# Nanobody variants against the ribonuclease P protein

The target is the ribonuclease P protein component from Pseudomonadota.

Target sequence: MSAVERLTQWTEFQAVMAAGSVARTPHFVLHQWRPTQTNLAGPEFEKTPALFSLDVLMLGALTPKRWAKRAVTRNLIRRQIHSVSQEFAAQLRPTPYVVRLRTTFDTQKFISASSDALKIAVREELTQLFGKAISP

Starting nanobody, numbered sequentially along its chain: EVQLVESGGGLVQPGGSLTLSCAASGFIFSIYDMAWYRQAPGKKRELVAGVDEDGRTGYMDSVKGRFTISRDNAKNSVYLQMNSLRAEDTAVYYCAAYDLGDEVRLYWGQGTLVTVSS

Folding the sequences together gives this model.
């Protein structure tokens, strides 16, 4: 089983998000840090090149409260992000990534915030997301 | 409209302390990440510290152990406690708010000047 280390610091999340996105699905964005990328803040914004160990696969899960008000929903989504990323660990480049929830799942379609239906939909979409990232 | 108003800047001697404040309005403060940046004359704007909606923080190496970022969601405010100030900390300090929408967007305050000089 490949180990995927977790991002824990705000500066780590910011640095990966500033590097831009490498894949998108309706509800998720995948960001990947690369040493030579430009920052999202434009020419006045410093890169943060000293934050990460070389050749270490890391992942952060970002589930903003604006897109998932209930903690149980955020926890379900984060668990699936980490679970699915492990299935792709051998295929992902050994760099830091962030998966970010970018919009709300339709709550009328998912009656329970932690329902099996939501879990299945989240897993299917995350599989698409990571599949895009490993298929150049 | 998003508004970020910094205060607390001024002239201080090396080794001294200052507390910067940033009052926010025009958005739901509790769901935004907040950060402090700084820009010295002739230099690029650089990240100093940030804090997410859950209170998790992060610092650039040059300020770790000297600066502390905090937020007070009840007051819609973010703070930067700066201790053991050095001449190289002289800069205009900017509050920033991160809109984590479809694309990440930054909103900026006007800045407050901190001068560290004898």
């Amino acid at each position: 089983m490949s180990a995927v280390e977790r991002l824990t610091q705000w500066t780590e999340f910011q640095a990966v998000m500033a590097a831009g996105s490498v894949a998108r699905t309706p509800h998720f964005v995948l960001h990947q840090w690369r040493p030579t990328q430009t920052n999202l803040a434009g020419p006045e914004f410093e890169k943060t090149p000293a934050l990460f160990s070389l050749d270490v696969l890391m992942l952060g899960a970002l589930t903003p409260k604006r897109w998932a008000k209930r903690a149980v929903t955020r926890n379900l989504i984060r668990r699936q992000i980490h679970s699915v990323s492990q299935e792709f660990a051998a295929q992902l480049r050994p760099t830091p990534y962030v998966v970010r929830l970018r919009t709300t799942f339709d709550t009328q379609k998912f009656i329970s915030a932690s329902s099996d239906a939501l879990k299945i939909a989240v897993r299917e979409e995350l599989t698409q997301l990571f599949g895009k990232a490993i298929s150049p | 409209e998003v508004q970020l108003v910094e205060s607390g800047g001024g002239l201080v001697q090396p080794g001294g302390s200052l507390t910067l404040s940033c009052a926010a309005s025009g958005f739901i403060f509790s769901i935004y990440d907040m950060a402090w940046y700084r820009q010295a004359p002739g230099k690029k704007r650089e990240l100093v510290a940030g804090v997410d909606e859950d209170g998790r923080t992060g610092y650039m190496d040059s300020v770790k152990g000297r600066f502390t970022i905090s937020r007070d969601n009840a007051k819609n405010s973010v703070y930067l406690q700066m201790n053991s100030l050095r001449a190289e900390d002289t800069a205009v300090y900017y509050c920033a708010a991160y809109d984590l929408g479809d694309e990440v967007r930054l909103y900026w305050g006007q800045g407050t000047l901190v001068t560290v000089s004898s």

All structures and binding outcomes here come from computed models of the complex, not from measurements.

## Trial 1

Problem: What does Asp99Gln, in the binder's CDR3, do?

Solution: It is expected to reduce affinity sharply. Asp99 forms a salt bridge with target Arg66, whereas the variant cannot be placed reliably. Neutral glutamine probably cannot stand in for that charge.

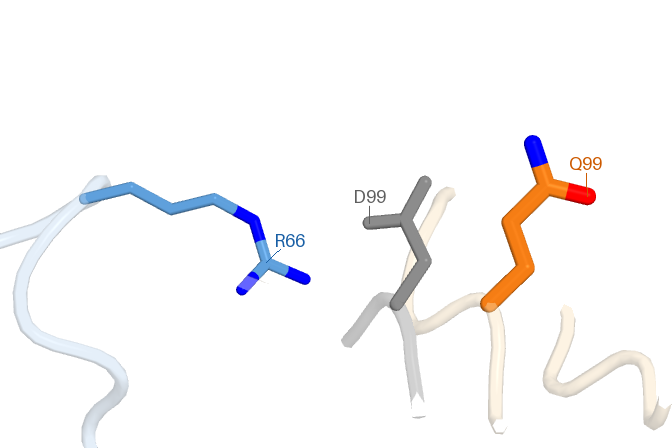
Asp99Gln beside target Arg66, with the old side chain gray, the new one orange and the target blue. The close-ups each come from a single predicted structure, whose polar contacts are dashed; only those that persist from model to model count as bonds in the text.

## Trial 2

Problem: How does the binder fare with Gly50Leu in CDR2 and Tyr98Glu in CDR3?

Solution: It is predicted to bind far worse. Gly50 grazes target Trp10, and Tyr98 rests against target Trp10 and Gln14. The variant has no dependable binding mode; crowding at 50 or losing the ring at 98 could be responsible.

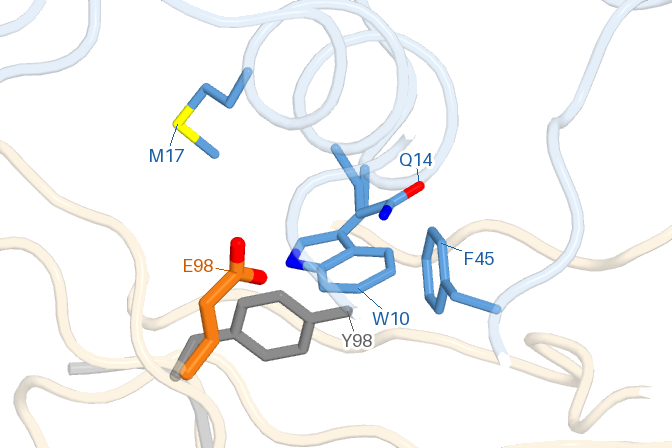
Tyr98Glu laid onto the earlier pose, with target Trp10, Gln14, Met17 and Phe45.

## Trial 3

Problem: What follows from shortening a CDR2 side chain with Glu53Asp?

Solution: The edit is expected to enhance affinity and enters the working design. Like glutamate, Asp53 lies against target Lys65 and hydrogen-bonds to its backbone, but now the binder's own backbone bonds to that lysine too. The shorter side chain may let the loop settle closer.

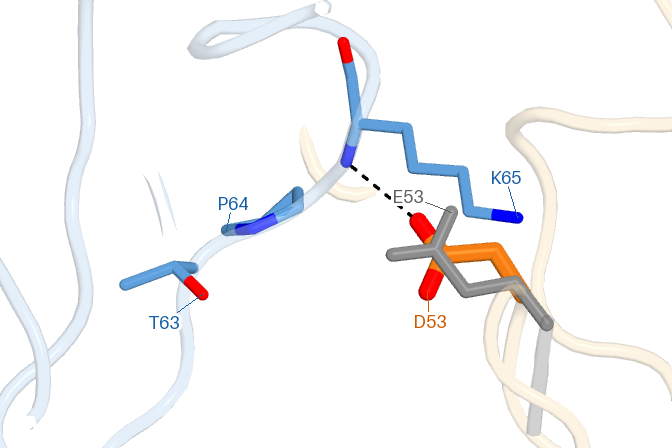
Glu53Asp with target Thr63, Pro64 and Lys65.

## Trial 4

Problem: What happens with Leu100Ile and Val104Ala, both in CDR3?

Solution: Predicted binding is much worse. Leu100 contacts target Pro64 and makes a backbone hydrogen bond to target Trp67, while Val104 only brushes target Leu40 and Arg100. No trustworthy complex emerges afterward. Altered branching at 100 or lost bulk at 104 might unsettle the loop.

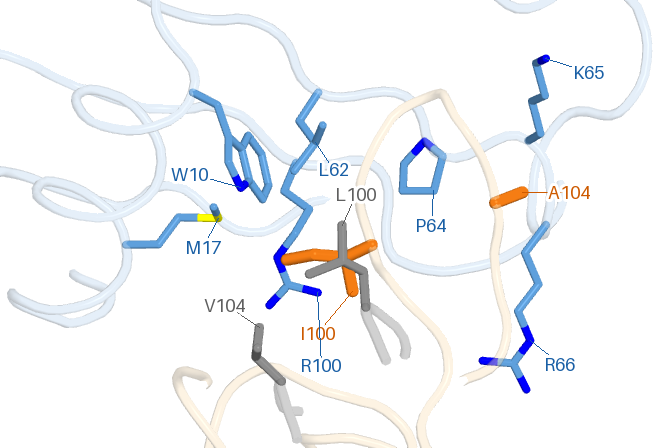
Leu100Ile and Val104Ala near target Met17, Pro64 and Arg100.

## Trial 5

Problem: How do Asp52Leu and Arg56Tyr, in CDR2, affect binding?

Solution: Together they are expected to reduce affinity greatly. Asp52 scarcely meets target Trp10, but Arg56 hydrogen-bonds to the backbone of target Thr8 and lies along Thr8, Gln9 and Phe13. The variant's placement is uncertain, and neither edit can be blamed alone.

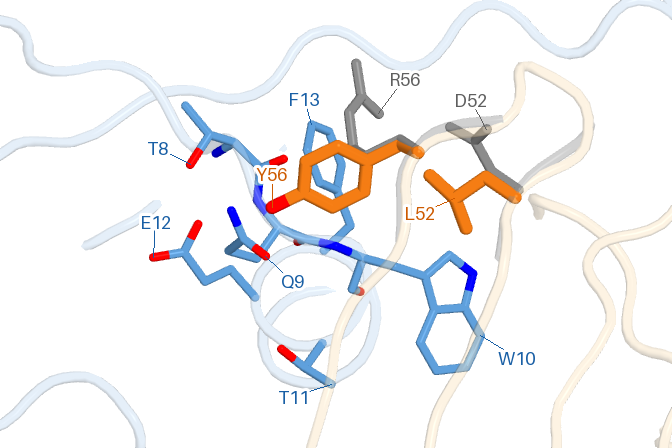
Arg56Tyr and Asp52Leu laid onto the earlier pose, with target Thr8 through Phe13.

## Trial 6

Problem: What does Asp99Gln do now that the binder carries Asp53?

Solution: Again, the variant is predicted to bind far worse. Asp99 still pairs with target Arg66 in the working design, and replacing it again leaves no convincing complex. The repeat supports a need for this salt bridge.

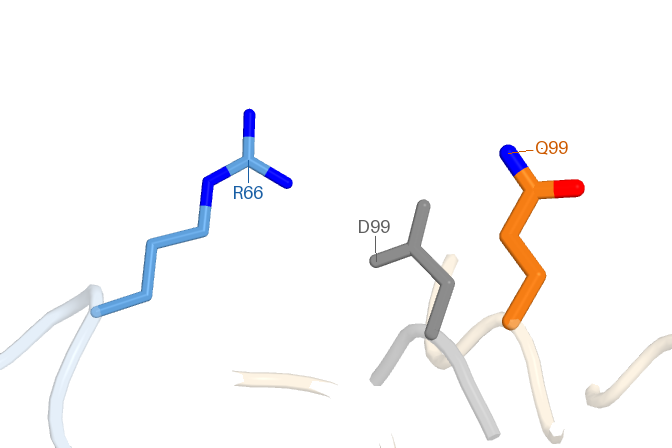
Asp99Gln with target Arg66.

## Trial 7

Problem: What is the effect of Val104Trp in CDR3?

Solution: A large drop in affinity is expected. Valine just reaches target Leu40 and Arg100, and with tryptophan the binder cannot be positioned with confidence. The double ring is probably too large for the available space.

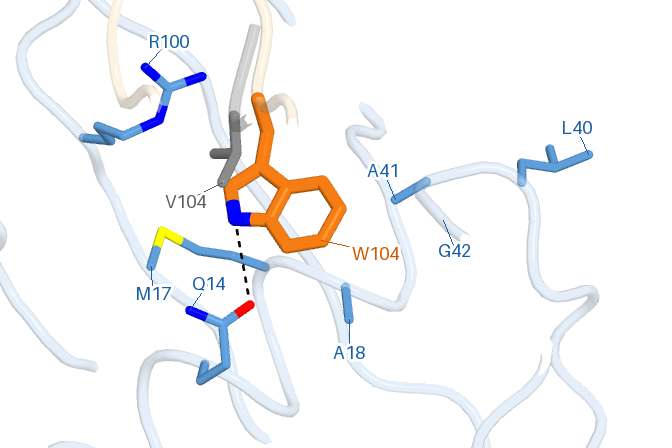
Val104Trp among target Met17, Ala18, Leu40 and Arg100.

## Trial 8

Problem: What comes of pairing Asp33Ser in CDR1 with Val104Ile in CDR3?

Solution: This variant is predicted to bind better, and both edits carry forward. Ser33 stays against target Trp10 but loses aspartate's hydrogen bond. Ile104 nestles against target Met17, Leu40 and Arg100, plausibly filling space that valine leaves, though its contribution is not isolated. Elsewhere, binder Leu47 gains contact with target Gln14, binder Asp52 with target Trp10, and the binder's Leu100 backbone bonds to target Arg100.

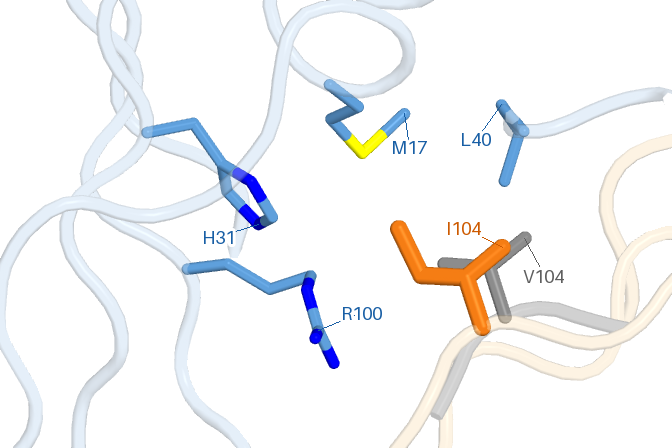
Val104Ile with target Met17, His31, Leu40 and Arg100.

## Trial 9

Problem: How does the binder respond to Gly50Arg and Arg56Ser in CDR2?

Solution: It is predicted to bind much worse. Gly50 sits at the edge of target Trp10, and Arg56 here leans on target Trp10 and Phe13. The variant yields no reliable arrangement. Both trials that enlarge position 50 fare badly, suggesting limited room, but each includes another edit.

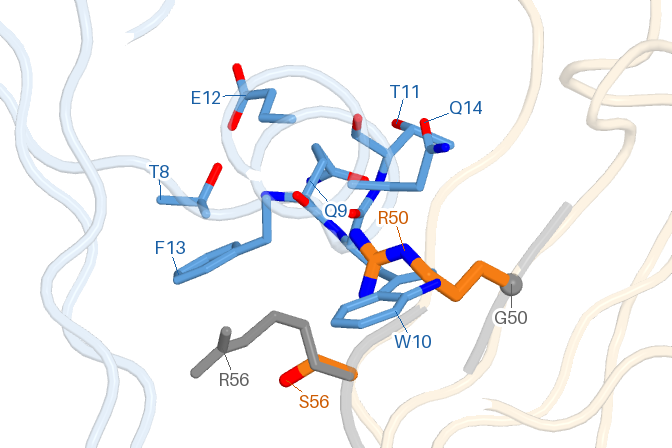
Arg56Ser and Gly50Arg laid onto the earlier pose, with target Thr8 through Gln14.

## Trial 10

Problem: What do Ile31Gln and the reversal Ser33Asp do in CDR1?

Solution: They are expected to enhance affinity, and the working design takes both. Gln31 lies against target Arg66 as isoleucine does, while Asp33 restores the hydrogen bond to target Trp10. That bond may help, but the edits are not separated. Binder Tyr37 gains contact with target Phe45, and binder Arg56 bonds to the target's Thr8 backbone. Binder Leu47, Asp52 and Leu100 lose their packing against target Gln14, Trp10 and Met17, respectively.

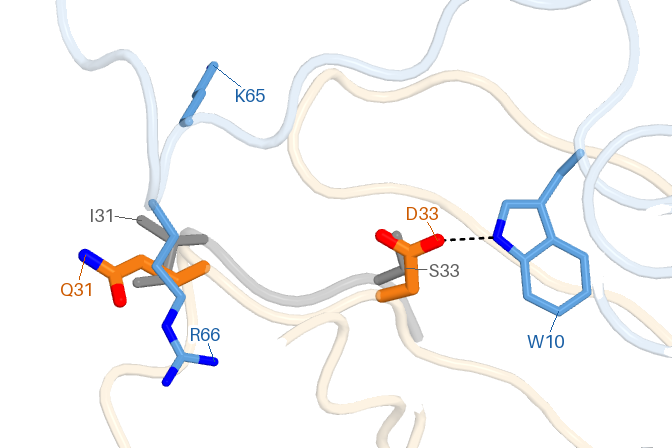
Ile31Gln and Ser33Asp with target Trp10, Lys65 and Arg66.

## Trial 11

Problem: What results from Val51Glu in CDR2 with Tyr98Trp in CDR3?

Solution: Predicted affinity is about the same, so the working design stands. Position 51 only skims target Trp10 either way. Tyr98 contacts target Trp10, and Trp98 also reaches Gln14, Met17 and Leu40. Binder Leu47 and Leu100 gain contacts too, while Leu106 leaves target Ala41. The contacts do not explain why broader packing brings no gain.

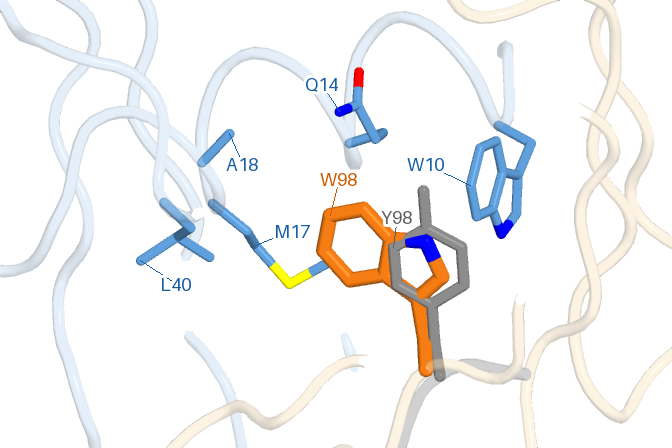
Tyr98Trp with target Trp10, Gln14, Met17 and Leu40.

## Trial 12

Problem: How do Asp52Val in CDR2 and Asp102Trp in CDR3 fare?

Solution: The pair is expected to reduce affinity severely. Asp102 forms salt bridges with target Arg24 and Arg102 and a backbone hydrogen bond to target Arg100; tryptophan merely rests against Arg102. Val52 gains packing with target Trp10, but binder Asp54 loses its bridge to target Lys65, and binder Arg56 parts from target Thr8. The lost charge pairs are a likely cause.

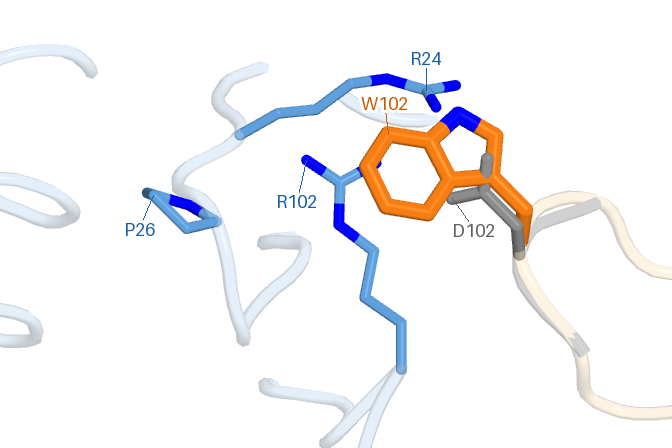
Asp102Trp with target Arg24, Pro26 and Arg102.

## Trial 13

Problem: What does removing a CDR2 hydroxyl through Tyr59Phe do?

Solution: Expected affinity is essentially unchanged, and the edit is not kept. Either ring hardly reaches target Thr11, so the hydroxyl seems dispensable. Elsewhere, binder Tyr37 gains a hydrogen bond to target Asn39.

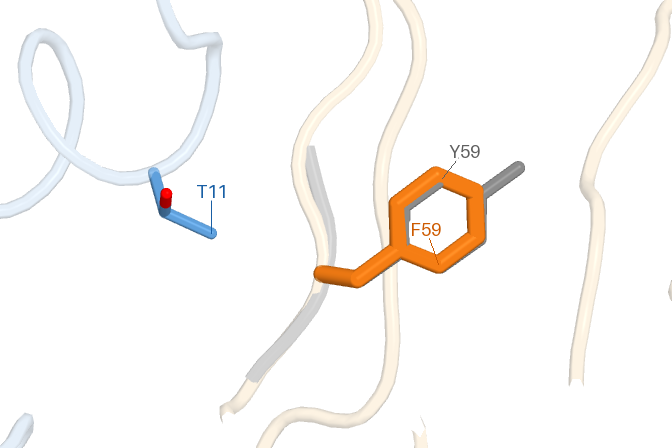
Tyr59Phe beside target Thr11.

## Trial 14

Problem: What happens when Gln31Ile in CDR1 accompanies Gly101Asp in CDR3?

Solution: The variant is predicted to bind worse. Position 31 still contacts target Arg66, and Asp101 adds a salt bridge to it while keeping the backbone bond to target Arg100. However, binder Leu100 loses its hydrogen bond to target Trp67, and binder Glu103 its bridge to target Arg24. These losses may outweigh the new pairing.

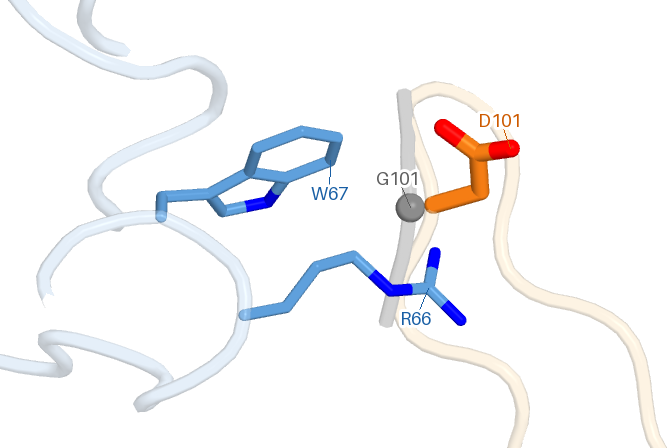
Gly101Asp with target Arg66 and Trp67.

## Trial 15

Problem: What is the effect of Arg56Met in CDR2 with Gly101Gln in CDR3?

Solution: Binding is predicted to stay about level, and neither edit is kept. Met56 gives up the hydrogen bond to target Thr8 but still lies along Thr8, Gln9 and Phe13, and adds Trp10. Gln101 retains the backbone bond to target Arg100. A long, flexible side chain may matter more than charge at 56.

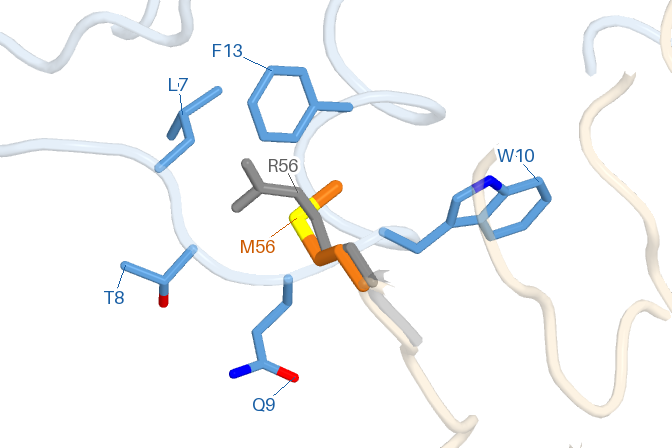
Arg56Met with target Thr8, Gln9, Trp10 and Phe13.

## The final design and what the target wants

The best design comes from trial 10. It differs from the start by Ile31Gln, Glu53Asp and Val104Ile, and is predicted to bind far better, with a confidently modelled interface.

Final sequence: EVQLVESGGGLVQPGGSLTLSCAASGFIFSQYDMAWYRQAPGKKRELVAGVDDDGRTGYMDSVKGRFTISRDNAKNSVYLQMNSLRAEDTAVYYCAAYDLGDEIRLYWGQGTLVTVSS

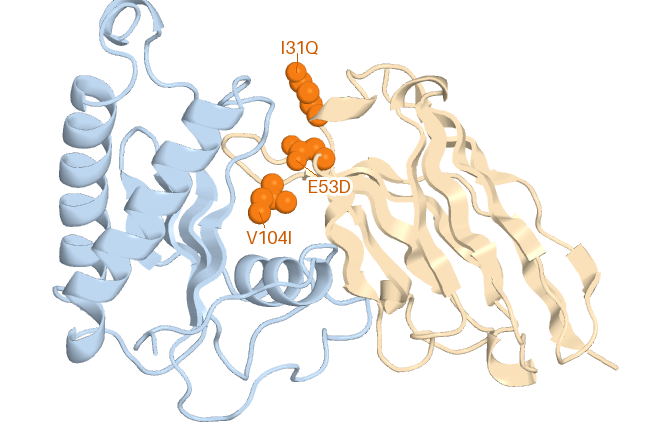
The final complex, with the target pale blue, the binder pale orange and side chains that differ from the start as orange spheres.

The predictions favor acidic binder residues facing the target's basic ones: Asp99 at Arg66, Asp102 at Arg24 and Arg102, Glu103 at Arg24, and Asp54 at Lys65. Beside that lysine, binder position 53 does better with aspartate than glutamate.

Around target Trp10, they favor a hydrogen bond from binder Asp33, an aromatic ring at 98 and a long, flexible side chain nearby at 56. Medium-sized hydrophobic residues suit CDR3, with Leu100 against target Pro64 and Ile104 against target Met17. Framework residues Tyr37, Lys44, Arg45 and Trp108 cover target Phe45.

The clearest edits to avoid are glutamine at 99 and tryptophan at 104. Paired edits also argue, less directly, against bulk at 50, hydrophobic replacements at 52, acids at 98 or 101, and losing the acid at 102.